User: The target is a DUF465 domain-containing protein from an Acidobacteriota bacterium, possibly just one domain of it. The binder is an antibody Fv.

Target sequence: MAMSVLIGETEAREQLMASNEEFRRLAAEHQVYAEQLEKLTHRSHLSEEEKLQEITLKKKKLMLKDQMYSIVQRHRRQAEVQSR

Starting Fv: VH: QVQLVQSGAEVKKPGASVKVSCKASGYTFTSSPISWVRQAPGQGIEWMGWIFLKTGITNYAQKVQGRVTMTTDRSTSTAYMDLRSLRSDDTAVYYCARIPPPGFTTTSKPYDKDVWGQGTTVTVSS VL: DVVMTQSPLSLPVTLGQPASISCRSSQSLLLVGVLYGINWFQQRPGQSPRRLIYKGSNRDSGVPDRFSGSGSGTDFTLKISRVEAEDVGFYYCMQNNYVPLTFGGGTKVEIK

This is the structural model for those sequences.
Amino acid sequence: MAMSVLIGETEAREQLMASNEEFRRLAAEHQVYAEQLEKLTHRSHLSEEEKLQEITLKKKKLMLKDQMYSIVQRHRRQAEVQSR
Amino acid sequence: QVQLVQSGAEVKKPGASVKVSCKASGYTFTSSPISWVRQAPGQGIEWMGWIFLKTGITNYAQKVQGRVTMTTDRSTSTAYMDLRSLRSDDTAVYYCARIPPPGFTTTSKPYDKDVWGQGTTVTVSS
Amino acid sequence: DVVMTQSPLSLPVTLGQPASISCRSSQSLLLVGVLYGINWFQQRPGQSPRRLIYKGSNRDSGVPDRFSGSGSGTDFTLKISRVEAEDVGFYYCMQNNYVPLTFGGGTKVEIK
Repeated sequence: MAMSVLIGETEAREQLMASNEEFRRLAAEHQVYAEQLEKLTHRSHLSEEEKLQEITLKKKKLMLKDQMYSIVQRHRRQAEVQSR
Repeated sequence: QVQLVQSGAEVKKPGASVKVSCKASGYTFTSSPISWVRQAPGQGIEWMGWIFLKTGITNYAQKVQGRVTMTTDRSTSTAYMDLRSLRSDDTAVYYCARIPPPGFTTTSKPYDKDVWGQGTTVTVSS
Repeated sequence: DVVMTQSPLSLPVTLGQPASISCRSSQSLLLVGVLYGINWFQQRPGQSPRRLIYKGSNRDSGVPDRFSGSGSGTDFTLKISRVEAEDVGFYYCMQNNYVPLTFGGGTKVEIK
């Protein structure tokens, strides 16, 4: 019985960044939201509007992360099947 | 200290092929792709495609699709670019470069700086 | 493909004077309201290109602060506040929001 080895998540992500337009767009949007959120979380005081913005950014970032994760795992399974 | 070292200059006739090598050296061989670009004399820069060193997965620019093949040799950490059916307008300096792809997150090990080979002059003349 | 149009093609400048290079993209390089994949490269005579600016306005390490980048969604500017002799060479804008990666036609900076 041959052992099946999944490619790493980092390698799969980089392959998708090179070959998949949709994945690249999702990753770029995620990075923008992550940078905006980082600016808010480093401040000591947030207005009520800024607190709502922080919540919104966290939700948008999480949604993109979940979409990208699903694509990555599908890609990893496809690479495993092809390597058999 | 990543370096990209390319093979030497080539002179070719129309209809021939050229294969340029790009050896990566340094502390780590990453999953980041190597791009190939070219620059005709006195002209701008044209992107030709990407290749991952580990997997050999490619993405070619449409203008060179069908004439270019990019390959890797993992044992020597070397990328190759093979351009076939050469024309006089393929005369250029060819560069390999590691340019971070767009959309890398902070959770991966993105490169802070671009890295370029020294260039390989290919002259196509009859 | 995203077309990157640079101007001027040639930019003769006096040492110590400012220089300004324009680049226009055929598609917006905003990503959710921010500039993302707009880069500037310098190519000194006889050398390989080197990145100066990424994400519109961020200087790479070791790039002097006399270089600055700015822009809107489709119009971008590289400024050199006081040109030095070492700044002679070609400058290219490049977008990496979309595949294929595309470069502007280049601007030659030279001392007059």

Where does it sit on the target?

Reply: On a helical surface between target Thr10 and Gln36, where small hydrophobic side chains lie among charged and polar ones. Antibody residues are marked HC or LC, for heavy or light chain, and numbered sequentially along each; unmarked residues are the target's. All structures and binding effects here are computed, not measured. Each variant is compared with the parent sequence, the best design up to that point.

User: Do HC S31H and HC F52G together cost us any binding?

Reply: No, predicted binding holds. HC His31 only grazes Glu14, as the serine does. HC Phe52 in CDR-H2 packs against Glu14, and glycine gives that up, so the ring seems dispensable in this pairing. The parent sequence stays.

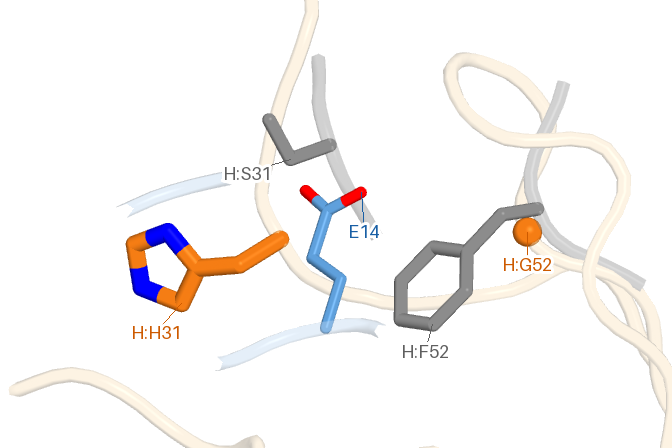
HC F52G and HC S31H near target Glu14, with the old binder laid onto the new pose; old side chains are gray, new ones orange and target residues blue. The close-ups each come from a single predicted structure, whose polar contacts are dashed; a bond that most other predictions lack is treated as absent in the text.

User: If I drop the variant with LC L31F, LC Y36F and LC V99R, do I miss a better binder?

Reply: No, drop it; predicted binding falls sharply. In the parent sequence, LC Leu31 rests on Ala28 and Val32, LC Tyr36 hydrogen-bonds to Gln31, and LC Val99 packs against Arg24. The variant has no reliable pose. A crowding ring, a missing hydroxyl or an arginine facing Arg24 could each be responsible.

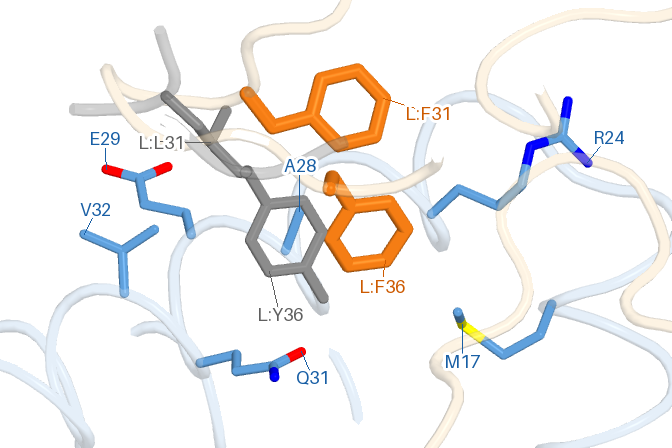
LC L31F and LC Y36F, with target Met17, Arg24, Ala28, Glu29, Gln31 and Val32.

User: Imagine a version differing only by HC Y111W. How does its affinity compare?

Reply: Its predicted affinity is higher. HC Tyr111 in CDR-H3 has no lasting target contact, while tryptophan just reaches Glu35. So light a touch hardly explains the gain; the larger ring may also support the loop. This becomes the parent sequence.

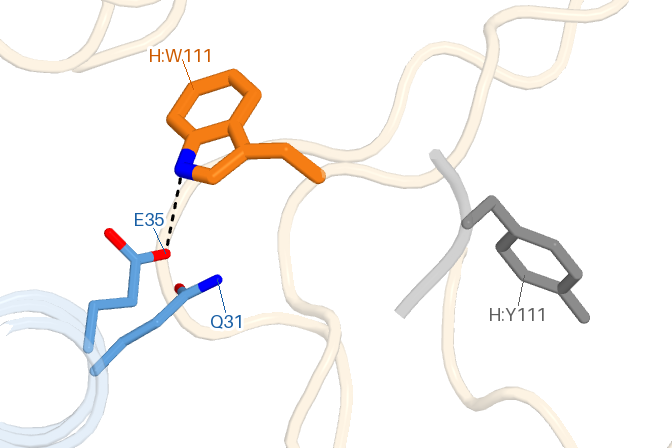
HC Y111W near target Gln31 and Glu35, with the old binder laid onto the new pose.

User: Do HC F52Y, HC G103K and LC L31F give the target a stronger partner?

Reply: No, a much weaker one by prediction, so the parent sequence stays. There, HC Phe52 meets Glu14, HC Gly103 skims Met17, Ala27, Ala28 and Gln31, and LC Leu31 covers Ala28, Glu29 and Val32. Every mutation adds bulk, which may be the trouble, but the variant's placement is too uncertain to single one out.

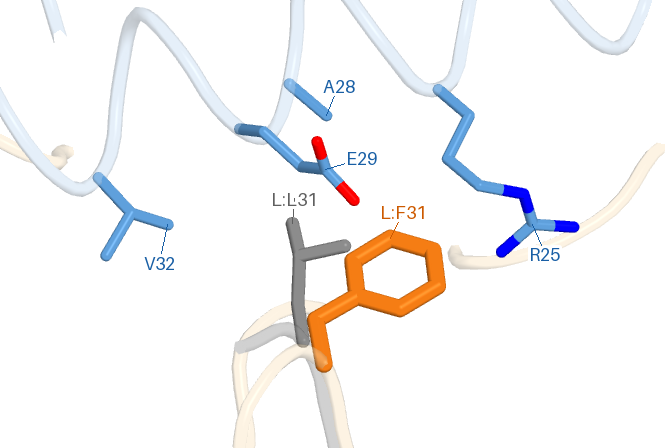
LC L31F near target Arg25, Ala28, Glu29 and Val32, with the variant laid onto the earlier design's pose.

User: Is there a binding cost to LC Y98S?

Reply: Yes, predicted binding declines, and the mutation is left out. Either side chain at this CDR-L3 position only brushes Glu21. The differences appear in CDR-L1: LC Leu31 leaves Ala28 and Glu29, and LC Leu35 replaces LC Val34 against Val32. The tyrosine may help position that neighboring loop.

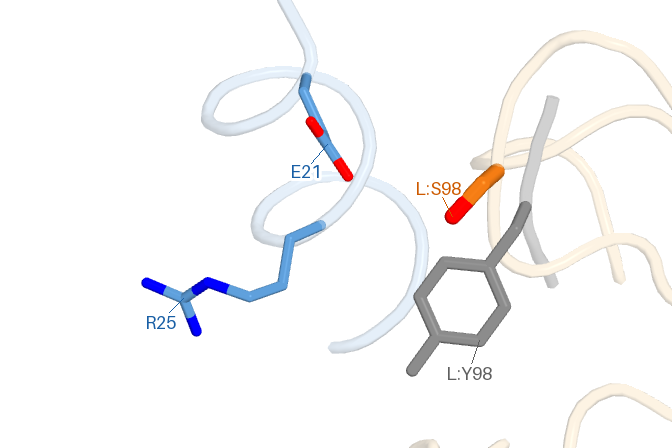
LC Y98S, with target Glu21 and Arg25.

User: Would skipping HC T55S with LC V32L mean missing a better binder?

Reply: Yes, keep it; it is predicted to bind better and becomes the parent sequence. HC Ser55 retains the threonine's hydrogen bond to Glu14 but loses its packing on Glu11. LC Leu32 meets Glu29, Val32 and Tyr33, just as valine does. The longer side chain may fill that patch better, though either mutation could supply the gain.

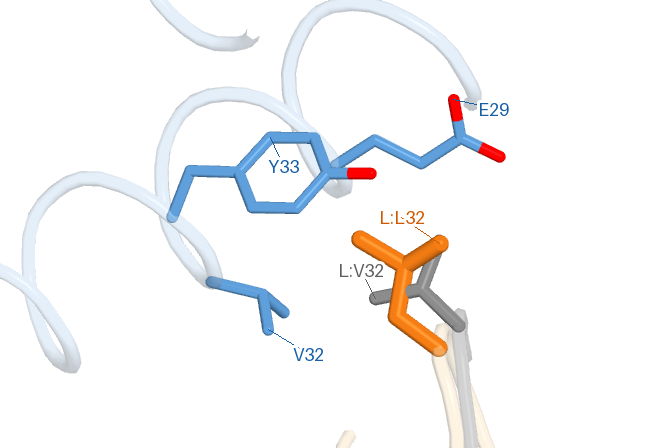
LC V32L, with target Glu29, Val32 and Tyr33.

User: Suppose we add HC S55R, HC N59L and HC P102T. What happens to affinity?

Reply: It is predicted to be far lower, so none is kept. HC Arg55 trades the hydrogen bond to Glu14 for a salt bridge with Glu11. HC Leu59 cannot make the asparagine's hydrogen bond to the Ala18 backbone, and HC Thr102 lies on Met17, whereas the proline lies on Arg24. The pose shifts, and the new charge pair apparently cannot offset the losses.

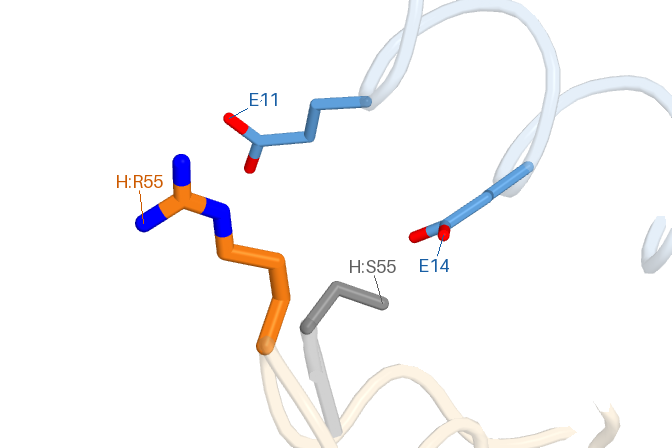
HC S55R, with target Glu11 and Glu14.

User: Can you check whether HC F52K, HC S55N and HC T58F make a stronger partner?

Reply: They make a far weaker one in the prediction, and are discarded. In the parent sequence, HC Phe52 and HC Ser55 both engage Glu14, while HC Thr58 grazes Ala18. Lysine might seem suited to a glutamate, but no dependable pose emerges, so the cause within CDR-H2 remains open.

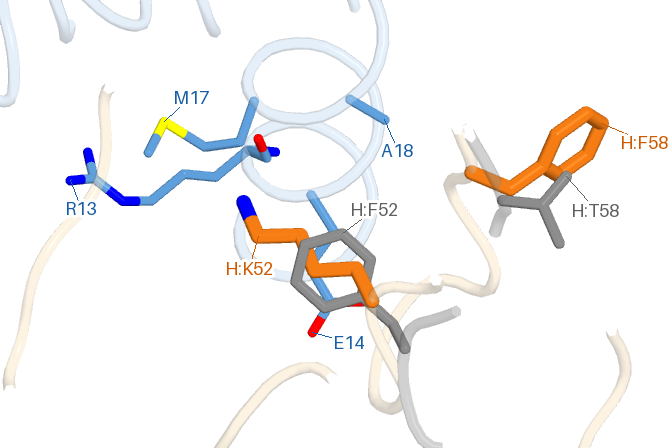
HC F52K and HC T58F near target Arg13, Glu14, Met17 and Ala18, with the variant laid onto the earlier design's pose.

User: Do we lose binding with HC F104L, LC L32Y and LC Y36L?

Reply: Yes, the predicted loss is large, and the parent sequence stands. HC Leu104 still meets Met17, but LC Tyr32 lacks the leucine's contact with Tyr33, and LC Leu36 lacks the tyrosine's contact with Ala28. The binder shifts, and LC Leu31 comes off Ala28, Glu29 and Val32. This suggests that CDR-L1 no longer fits the helix, without showing which mutation is responsible.

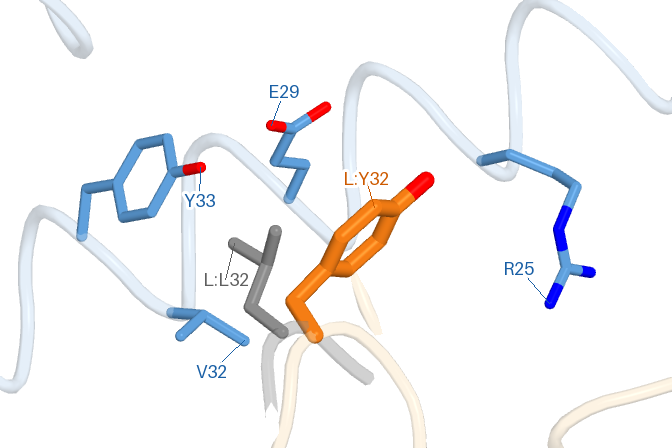
LC L32Y, with target Arg25, Glu29, Val32 and Tyr33.

User: I'm tempted to drop HC F52L. Would I miss an improvement?

Reply: No, drop it; predicted binding declines. Leucine keeps Glu14 and adds Ala18, and HC Trp50 gains a hydrogen bond to the Ala18 backbone. However, HC Ser55 and HC Ile57 lose Glu14, and HC Pro102 loses Arg24. Since glycine is tolerated in an earlier pairing, the problem may be leucine's branched shape unsettling its neighbors more than the missing ring.

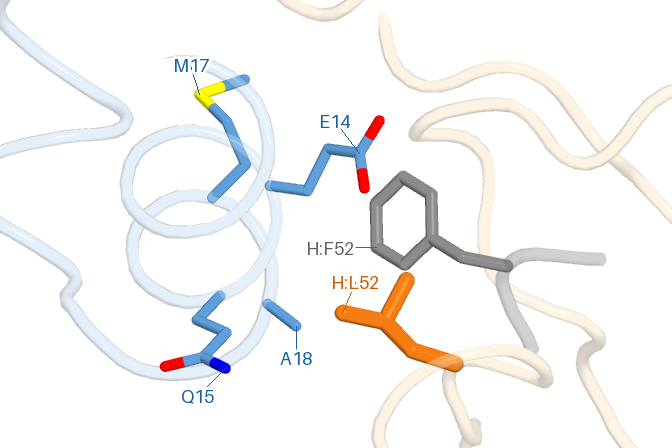
HC F52L, with target Glu14, Gln15, Met17 and Ala18.

User: How does a version with only HC T30S compare in affinity?

Reply: Its predicted affinity is lower, so the threonine stays. Neither residue at this CDR-H1 position touches the target consistently. Elsewhere, HC Phe52 gains Ala18 and LC Tyr36 gains Gln31, so the contacts do not explain the decline.

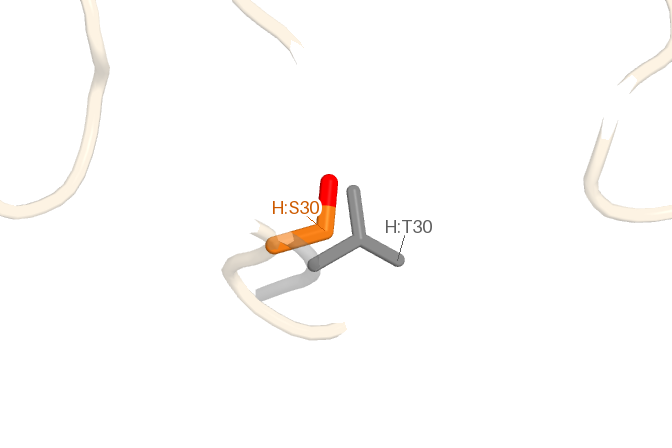
HC T30S, with no target residue close enough to be drawn.

User: Does combining HC F52H, HC N59I and LC V34Y make a stronger partner?

Reply: No, the prediction is for a far weaker one, and the parent sequence stays. The original residues sit against Glu14, the Ala18 backbone and Val32, respectively. Isoleucine cannot supply the asparagine's hydrogen bond, and tyrosine may crowd Val32, but without a trustworthy pose these remain guesses.

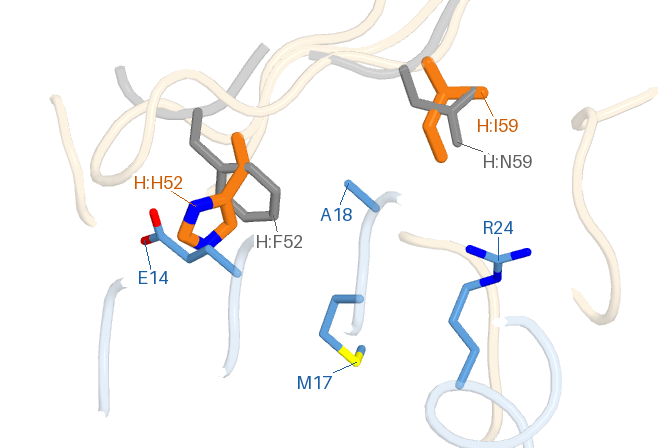
HC N59I and HC F52H near target Glu14, Met17, Ala18 and Arg24, with the variant laid onto the earlier design's pose.

User: Does HC G103S cost us anything?

Reply: Yes, much predicted binding is lost, so the glycine stays. Its backbone hydrogen-bonds to Gln31, whereas serine merely packs there, and neighboring HC Pro102 loses Arg24. In this pose, CDR-H3 may depend on a backbone shape that glycine adopts more easily.

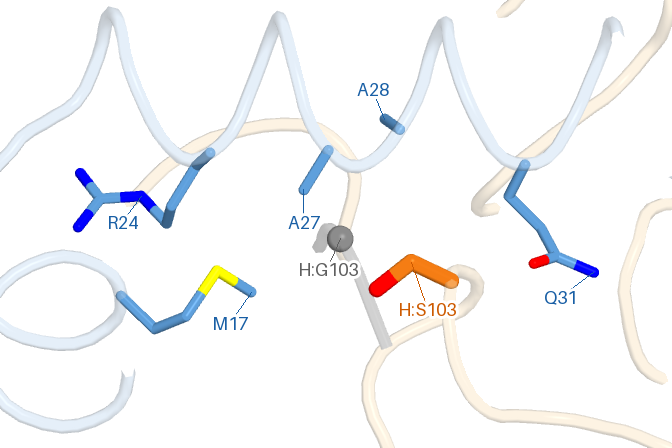
HC G103S, with target Met17, Arg24, Ala27, Ala28 and Gln31.

User: If I leave out HC K54R with HC P101Y, am I missing a better binder?

Reply: No, it is predicted to bind about the same, and the parent sequence stands. Neither original residue has a stable target contact. HC Arg54 reaches Thr10, HC Tyr101 lies on Met17 and Arg24, and HC Trp111 gains a hydrogen bond to Glu35. Meanwhile HC Pro102 loses Arg24, LC Val34 loses Val32 and LC Tyr36 loses Ala28. Gains and losses seem to cancel.

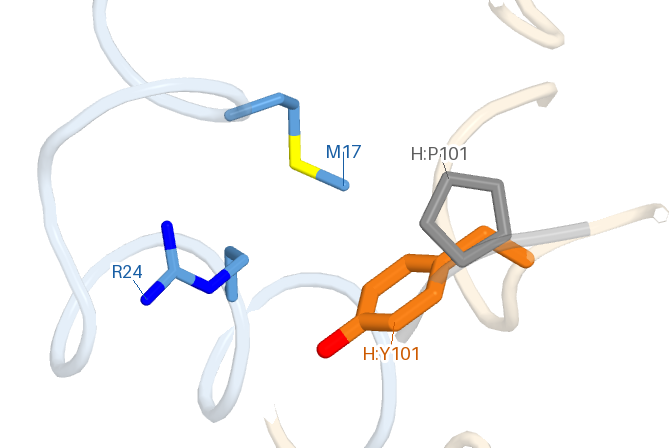
HC P101Y, with target Met17 and Arg24.

User: Picture a version with HC I57A, LC L31V and LC V99L. How does its affinity compare?

Reply: Predicted affinity is higher, making this the parent sequence. HC Ala57 keeps Gln15 but releases Glu14, and LC Val31 preserves the packing on Ala28, Glu29 and Val32. LC Leu99 extends from Arg24 to Ser19 and Glu21, with a backbone hydrogen bond to Glu21.

The pose shifts: HC Trp50 hydrogen-bonds to the Ala18 backbone and HC Phe52 gains Met17 and Ala18, while HC Pro102 leaves Arg24. Trimming two side chains and lengthening another may seat the binder better, but the credit belongs to the set.

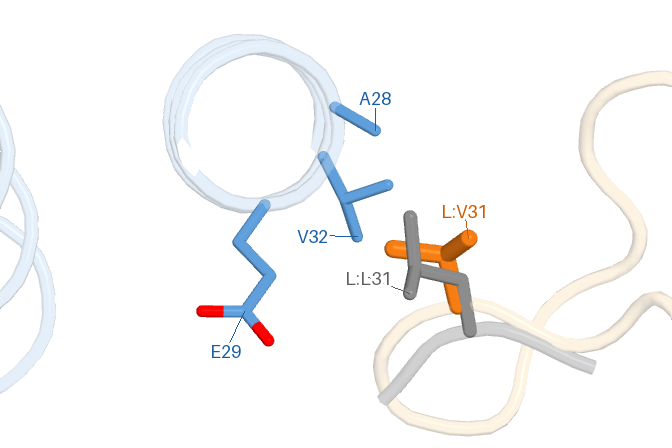
LC L31V, with target Ala28, Glu29 and Val32.

User: Does HC G103R give the target a stronger partner?

Reply: No, an equivalent one by prediction, so it is not kept. Here HC Gly103 only brushes Gln31, and arginine packs against it. HC Lys54 gains Glu11, while HC Thr58 loses a backbone hydrogen bond to Ser19. The glycine has no hydrogen bond to lose in this pose, which may be why arginine is tolerated although serine is costly earlier.

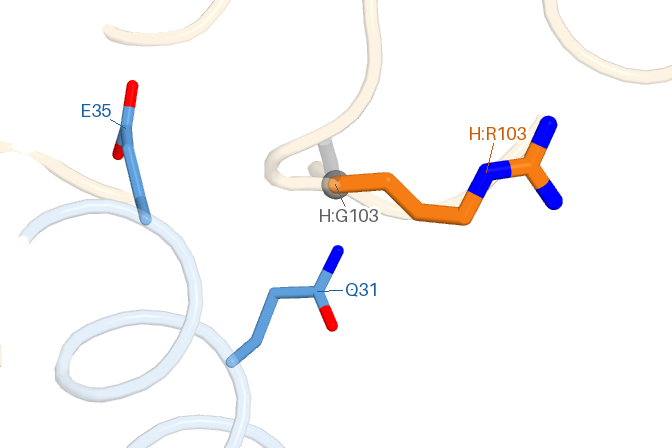
HC G103R, with target Gln31 and Glu35.

User: Which design is best overall?

Reply: The one carrying HC T55S, I57A and Y111W with LC L31V, V32L and V99L. It is predicted to bind far better than the start, with a confidently modelled interface.

Final Fv: VH: QVQLVQSGAEVKKPGASVKVSCKASGYTFTSSPISWVRQAPGQGIEWMGWIFLKSGATNYAQKVQGRVTMTTDRSTSTAYMDLRSLRSDDTAVYYCARIPPPGFTTTSKPWDKDVWGQGTTVTVSS VL: DVVMTQSPLSLPVTLGQPASISCRSSQSLLVLGVLYGINWFQQRPGQSPRRLIYKGSNRDSGVPDRFSGSGSGTDFTLKISRVEAEDVGFYYCMQNNYLPLTFGGGTKVEIK

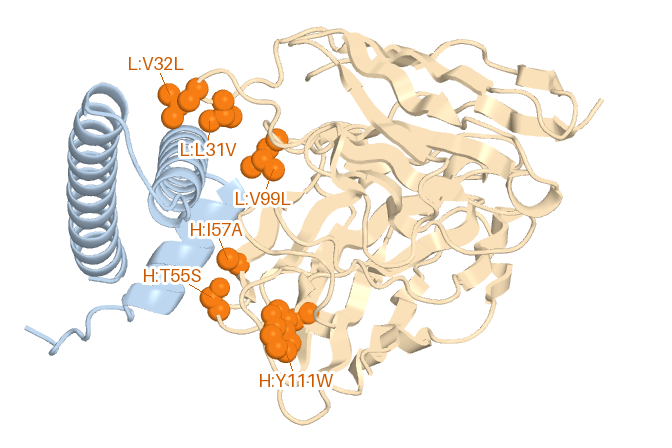
The whole final complex, with the target pale blue, the binder pale orange and side chains that differ from the start as orange spheres.

User: What does this target want from a binder?

Reply: The predictions favor aliphatic side chains around Ala28, Val32 and Tyr33, supplied by LC Val31, LC Leu32 and LC Val34. Beside them, aromatic LC Tyr36 covers Ala28, Gln31 and Val32, and LC Lys55 offers a positive charge to Glu35. LC Leu99 spans Ser19, Glu21 and Arg24, with the LC Asn96 backbone hydrogen-bonding to Arg24.

Around Glu14 to Ser19, they favor the rings of HC Trp50 and HC Phe52, a small HC Ala57, and hydrogen bonds from HC Ser55, HC Asn59 and the HC Thr58 backbone. In CDR-H3, HC Phe104 ends up against Ala34 and Glu35, and tryptophan at HC 111 is the only mutation with a predicted gain on its own.

They argue against HC F52L, HC T30S, LC Y98S and HC G103S, each unfavorable alone, although tolerance at HC 103 may depend on the pose. New rings at LC 31, 32 or 34, replacement of LC Tyr36 and hydrophobic residues at HC 59 also look risky, though that evidence comes only from combined mutations.